# Substitutions in a minibinder against a bacterial DUF1203 domain-containing protein

Sequence of the target, a bacterial DUF1203 domain-containing protein: MITITPVRPDFLAKARQAGLDDQNQPVEHLIAEGGEPCRDTLRRAQPGEKLILGSYCPFSRPGPYKEYGPIFIQAEPADTPPDLTRLPTRASTGPAYLSHMFVLRAYRENETIATAGLVSTDNAQAVLEQFFTDPEVHFVLARFAAYGCYALRLDREITGK

Sequence of the starting minibinder: MKEYIAKVLPQLPPKVRKVLEFILEVNPALAEEIPEDFTVEEAELVYEVFKEENPGDYKRYFE

Here is the predicted structure of the unmutated complex.
């Protein structure tokens, strides 16, 4: 079983309440043009929605692969929570959050890269499961294919199974 | 550039190729993530993703 994490709750609180991102820079406030991938909802924004753009770090330790990158979130908490039961590769209207092709980048516990692959929405689940058969893989980041921005985090579920 | 990527680029429509080459320039990590069985069809899907996600940049740079 794989756990989906959209975005850290402390990032959301700090960005919305203090107006600061993970680099302690002022966030940008904007009105969506439509299609912006919102990391809190795992959905694409509709035109006119109020968004925050800020620098986000999905890593927890220093290292050569630690990076900060731009993410959108809704300026206000959405009424509908994200669906965390499956990869967000489908939407009822418009493009899905992860559409067509995207990247899976697998990391070791020390946050070095173990493996990676450009995947399609059709084979993404199978490739993700394959990555997690390797005990060196601690977590996986999904990244958008074009500019490589953070999309979501995937962890092996810790279960008593 | 990896040989299996270089083989795909000439098979693409000219605009699709230009956008793909731009993506590989600004996001060079992508070249390490593309699998050896990469196809023309998958390259065209990456192009479509760029357009969907970045309509302003697409218009500015490629229209």
């Amino acid at each position: 079983m794989i756990t989906i994490t959209p975005v850290r709750p402390d990032f959301l609180a700090k960005a919305r309440q203090a107006g600061l991102d993970d680099q302690n820079q002022p966030v940008e406030h904007l009105i969506a043009e439509g299609g912006e991938p919102c990391r809190d909802t795992l959905r694409r924004a509709q035109p006119g929605e109020k968004l925050i753009l800020g620098s986000y770090c999905p890593f927890s330790r220093p290292g050569p692969y630690k990076e900060y990158g731009p993410i959108f979130i809704q300026a206000e908490p959405a009424d509908t929570p994200p669906d965390l039961t499956r990869l967000p590769t489908r939407a009822s209207t418009g493009p899905a959050y992860l559409s067509h092709m995207f990247v899976l980048r697998a990391y070791r516990e020390n946050e070095t890269i173990a493996t990676a692959g450009l995947v399609s929405t059709d084979n993404a689940q199978a490739v993700l499961e394959q990555f997690f058969t390797d005990p060196e893989v601690h977590f996986v980041l999904a990244r958008f294919a074009a500019y490589g921005c953070y999309a979501l985090r995937l962890d092996r579920e810790i279960t008593g199974k | 550039m990896k040989e299996y990527i270089a083989k795909v680029l000439p098979q693409l429509p000219p605009k699709v190729r230009k956008v793909l080459e731009f993506i590989l320039e600004v996001n060079p990590a992508l070249a390490e993530e593309i699998p050896e069985d990469f196809t023309v069809e998958e390259a065209e899907l990456v192009y479509e993703v760029f357009k969907e996600e970045n309509p302003g940049d697409y218009k500015r740079y490629f229209e």

Every structure described here, and every gain, loss or lack of change, was estimated by computation rather than measured.

## The binder's periphery

The first mutant, P10A, ranked better than the starting design and became the incumbent. Neither residue made steady contact with the target from this position in helix 1, so the interface did not explain the gain. Alanine may have suited the helix better, since proline cannot donate a backbone hydrogen bond.

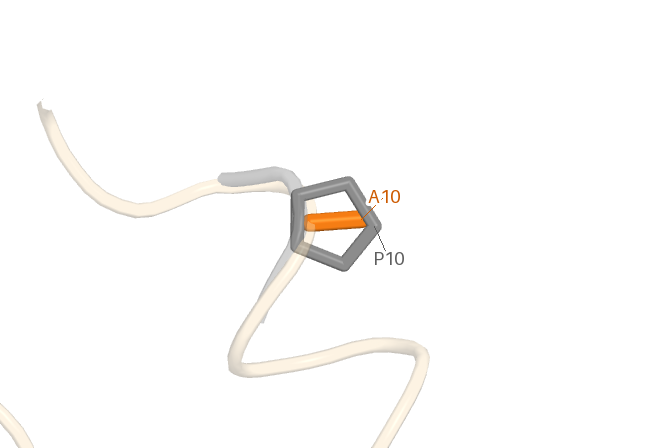
P10A, with no target residue near enough to draw; close-ups show the old side chain in gray, the new one in orange and target residues in blue. Throughout, dashed lines are the polar contacts of just the one model drawn; the text goes by what most predictions agree on, which may be fewer bonds.

A31E, in helix 3, ranked level with the incumbent and was not retained. Neither side chain engaged the target consistently. The neighboring binder residue L30 stopped packing against target L118, at no evident cost.

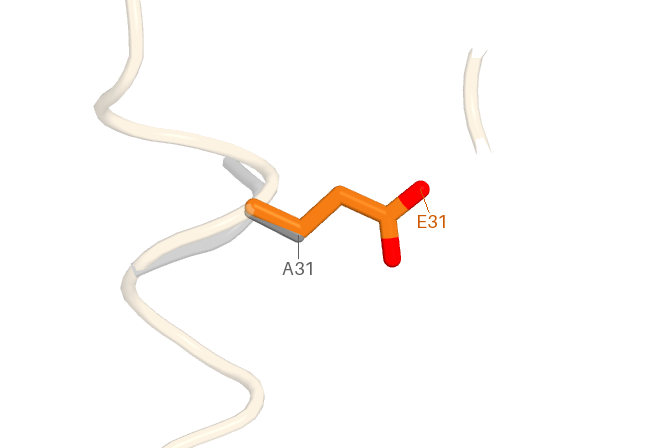
A31E, with no target residue close enough to be shown.

The ranking was also essentially unchanged by E48Q, which was set aside. Glutamate and glutamine in helix 4 both merely grazed target H100, suggesting that the charge mattered little.

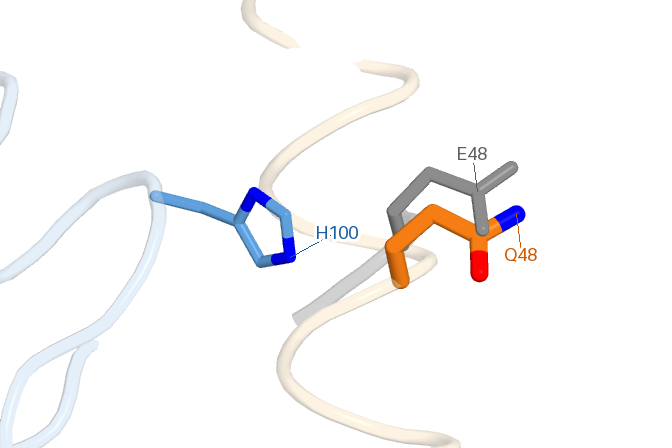
E48Q beside target H100.

## Contacts around target L118, M101 and Y147

L30V ranked far worse than the incumbent. The helix 3 leucine had rested against target L118, whereas the valine mutant could not be docked reliably. Shorter and β-branched, valine may have disturbed the helix or its packing.

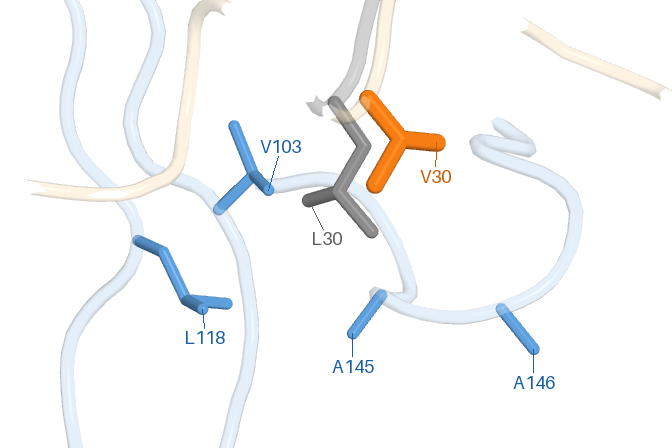
L30V superimposed on the earlier design's pose, with target V103, L118, A145 and A146.

The isomeric substitution I34L ranked far worse as well. This loop position only brushed target L118 before and after, but binder L30 lost its packing on L118, and binder V46 its packing on target M101. Isoleucine's shape probably helped to position the side chains around it.

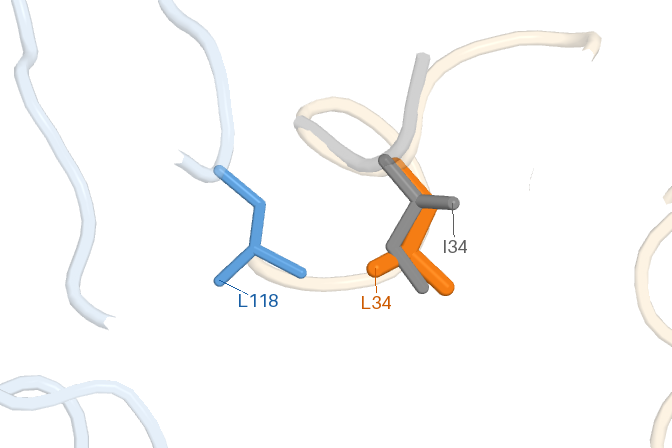
I34L near target L118.

A mutant combining F22Y, L45F and E53R ranked far worse, and no dependable complex was predicted. In the incumbent, F22 lay against target Y147, L45 against target H100 and M101, and E53 formed a salt bridge with target R44. Placing arginine opposite arginine could have caused repulsion, although none of the three substitutions was isolated.

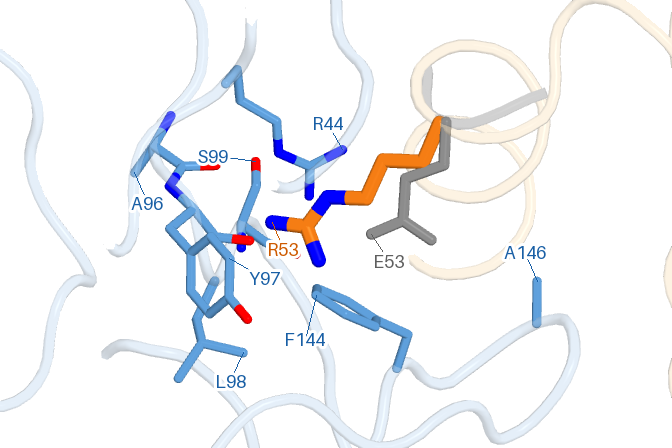
E53R overlaid on the earlier pose, with target residues including R44, S99 and F144.

Together, F50V, E52M and N54W produced a far worse ranking. In helix 4, valine kept the phenylalanine's contact with target A146 but no longer reached Y147, and methionine replaced a hydrogen bond to target S99 with packing. The loop tryptophan touched both A146 and Y147, while binder N27 lost its hydrogen bond to the target backbone at A145. The added bulk apparently did not offset these losses, whose individual costs remained unknown.

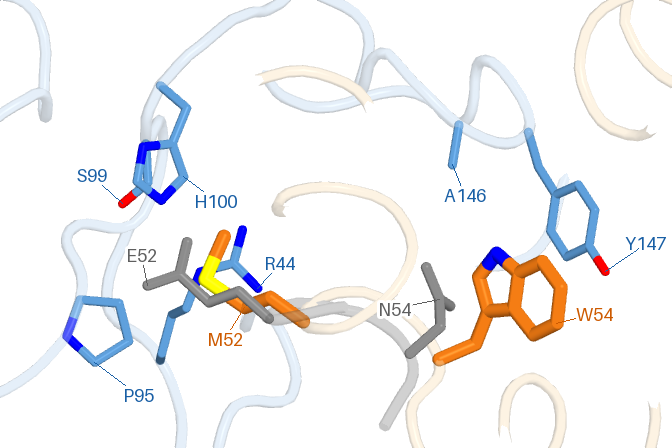
E52M and N54W with target R44, P95, S99, H100, A146 and Y147.

V46I ranked worse. The larger helix 4 side chain still packed on target M101 and now reached L118, which binder L30 ceased to pack against. Crowding was a possible cause, but the L30 contact had also disappeared harmlessly with A31E, so its loss was an insufficient explanation.

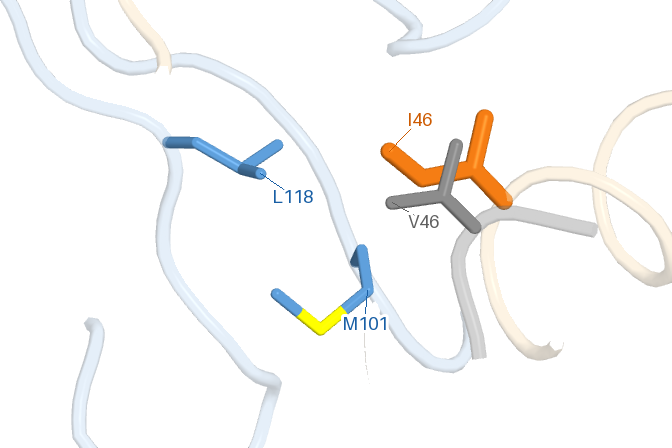
V46I with target M101 and L118.

The triple mutant N27F, L30V and D57L ranked far worse and lacked a credible binding pose. Binder N27 had hydrogen-bonded to the target backbone at A145 and A146, and D57 to target Y147, bonds that the nonpolar replacements could not supply. Because L30V alone had had the same effect, the cost of the other two substitutions could not be established.

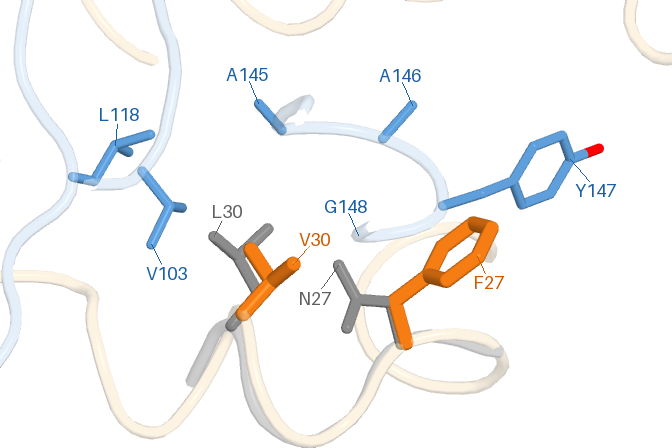
N27F and L30V placed on the earlier pose, with target V103, L118 and A145 through G148.

With F22L, the design ranked far worse. The phenylalanine in helix 2 had packed against target Y147, which leucine scarcely reached. A broad aromatic ring seemed necessary to cover this tyrosine.

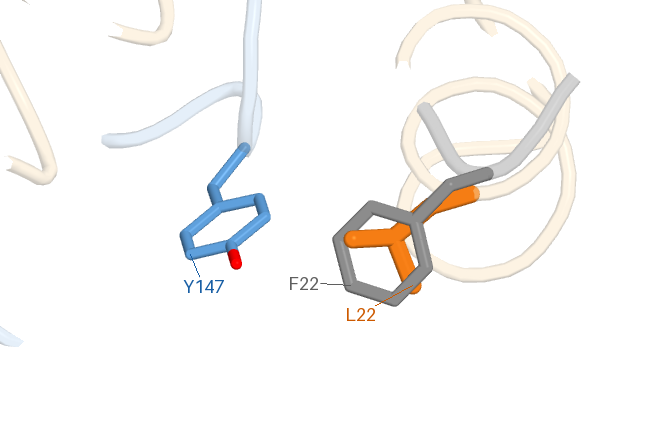
F22L next to target Y147.

## The target's S99–M101 segment and adjoining surface

Combining E48Q, V49S and G56H gave a mutant that ranked better, and it became the incumbent with P10A still in place. Binder V49 had packed on target H100, whereas serine hydrogen-bonded to the target backbone at S99 and M101. Q48 now packed on H100, and H56 in helix 5 lightly touched the target's E33.

Elsewhere, binder E53 gave up its packing on target F144 and took over from binder E52 in bonding to S99, through both that residue's side chain and its backbone. Binder V46 gained packing on target L118 as L30 lost it. A small hydroxyl-bearing residue plausibly suited the exposed backbone, but the gain could not be assigned to V49S alone, even though E48Q had been neutral by itself.

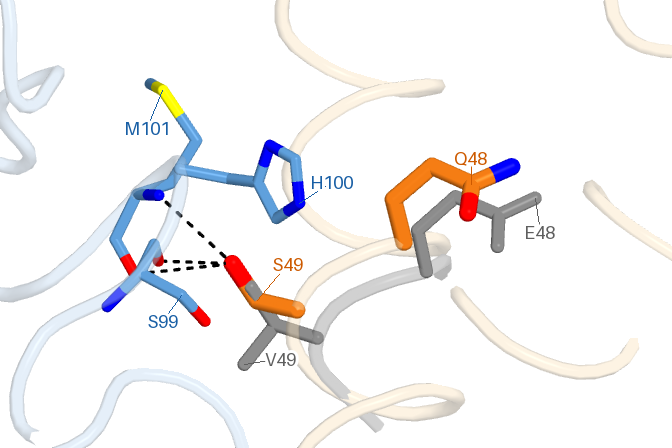
V49S and E48Q alongside target S99, H100 and M101.

L30F ranked far worse than this new incumbent. Where leucine had only skimmed target V103, L118 and A145, phenylalanine packed on the last two, yet binder E53 lost both hydrogen bonds to target S99. The ring may have shifted the binder. Taken with L30V, this suggested that the position required leucine's size and shape more than close target contact.

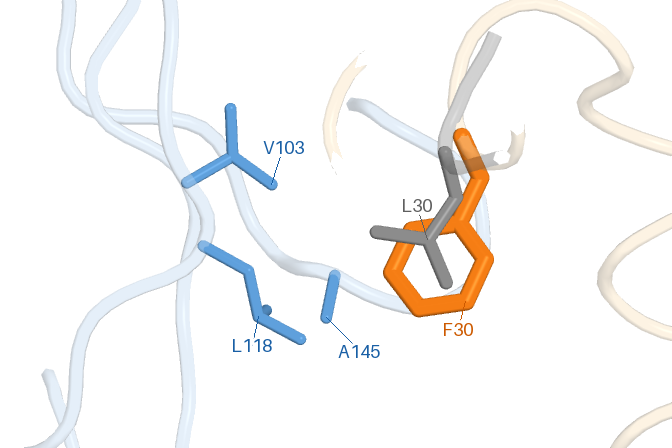
L30F among target V103, L118 and A145.

## The target's arginines and A146–Y147 loop

The binder substitution E33Q ranked worse. Glutamine in helix 3 preserved the packing on target V103, A116 and G117 and the backbone-to-backbone hydrogen bond with L118, but lost the salt bridge to target R105. With so much else conserved, the missing negative charge was the likely cause.

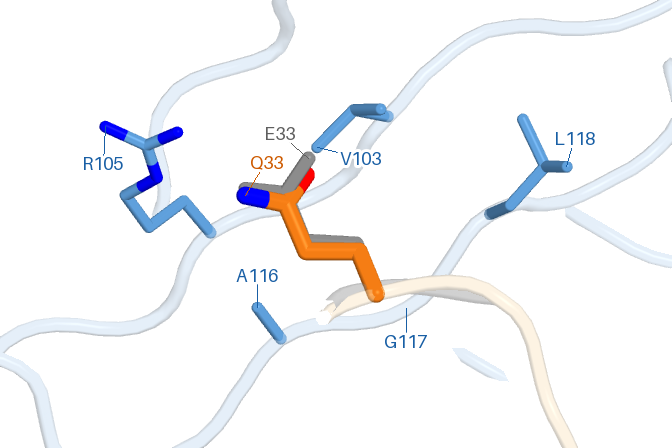
Binder E33Q with target V103, R105, A116, G117 and L118.

F50H, E53Q and Y61F, introduced together, ranked far worse. Histidine still lay against target A146 and Y147, although it offered a smaller, more polar ring. Glutamine lost the salt bridge to target R44 and the hydrogen bonds to R44 and S99. Position 61 lost its faint contact with Y147, and binder N54 also stopped packing there. Both the polar network and the tyrosine's surroundings had changed, so no single cause could be identified.

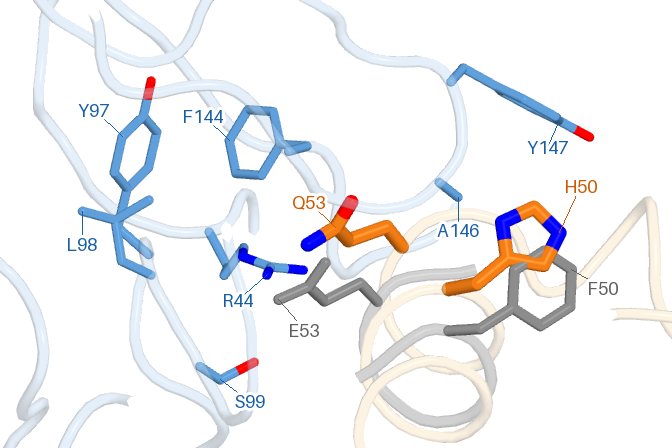
E53Q and F50H with target residues including R44, S99, A146 and Y147.

For I23F, the ranking was far worse. Both side chains packed from helix 2 onto target A146, but binder E53 exchanged its hydrogen bonds to target S99 for contact with F144. The bulkier ring may have altered how the binder sat, with effects across the interface.

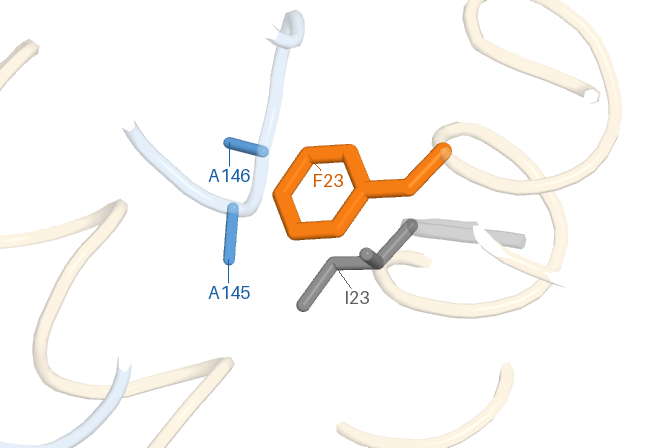
I23F beside target A145 and A146.

The mutant carrying V26P, F38L and L45I ranked far worse, with no trustworthy placement on the target. The original residues had packed, respectively, on target Y147, on L118, and on H100 and M101. Proline could have distorted helix 2, and the other substitutions reshaped nonpolar contacts, but their effects were inseparable.

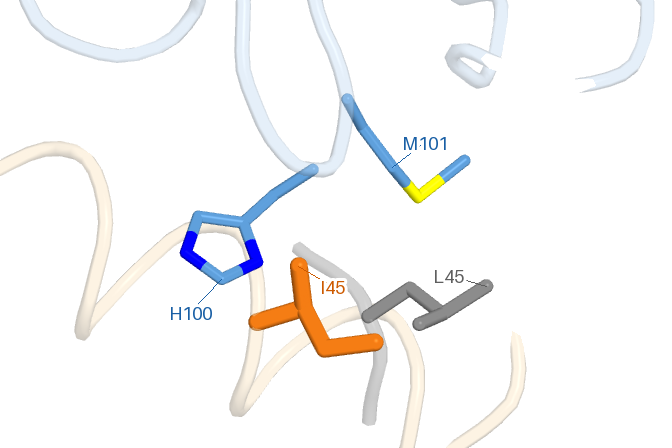
L45I with target H100 and M101.

On its own, E53Q ranked worse. Glutamine retained packing on target R44 and a hydrogen bond to S99, but lost the salt bridge and hydrogen bond to R44 and the bond to the S99 backbone. Binder E52 regained its bond to S99, evidently without compensating. The carboxylate therefore appeared valuable, and the steeper decline of the earlier triple mutant implied an additional cost from F50H, Y61F or both.

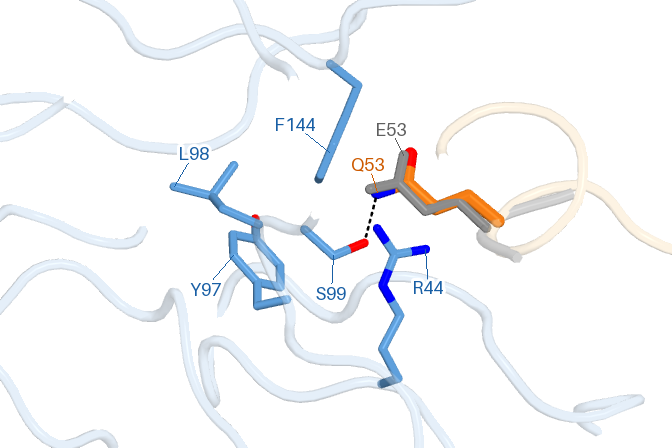
E53Q with target R44, Y97, L98, S99 and F144.

## The complete interface

The best design carried P10A, E48Q, V49S and G56H. It ranked far better than the starting design, and its interface was predicted with confidence.

Final sequence: MKEYIAKVLAQLPPKVRKVLEFILEVNPALAEEIPEDFTVEEAELVYQSFKEENPHDYKRYFE

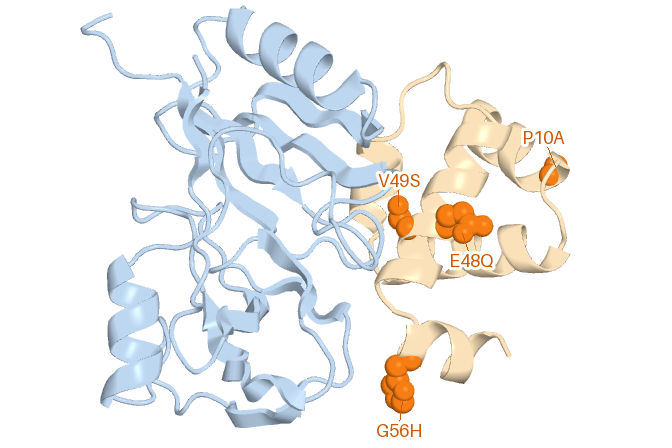
The final complex, with the target in pale blue, the binder in pale orange and the side chains that differ from the start as orange spheres.

The predictions favored acidic binder residues opposite two target arginines, with E33 facing R105 and E53 facing R44. Along target S99–M101, they favored a combination in which S49 and E53 bonded to the backbone and Q48 packed on H100. Around target A146 and Y147, the preferred arrangement had an aromatic ring at binder position 22 and isoleucine at 23. Binder V26, F50 and N54 added packing there, and N27 and D57 supplied hydrogen bonds, although these five were changed only in combinations.

Near target L118 and M101, the models retained the nonpolar binder residues F38 and L45, and preferred L30, I34 and V46 to every alternative tried. Away from the interface, they favored alanine over proline at binder position 10. The changes to avoid, according to the predictions, were neutralizing either salt-bridging glutamate, replacing the ring at position 22 with leucine, and enlarging or reshaping the closely fitted aliphatic side chains, even when this added contact with the target.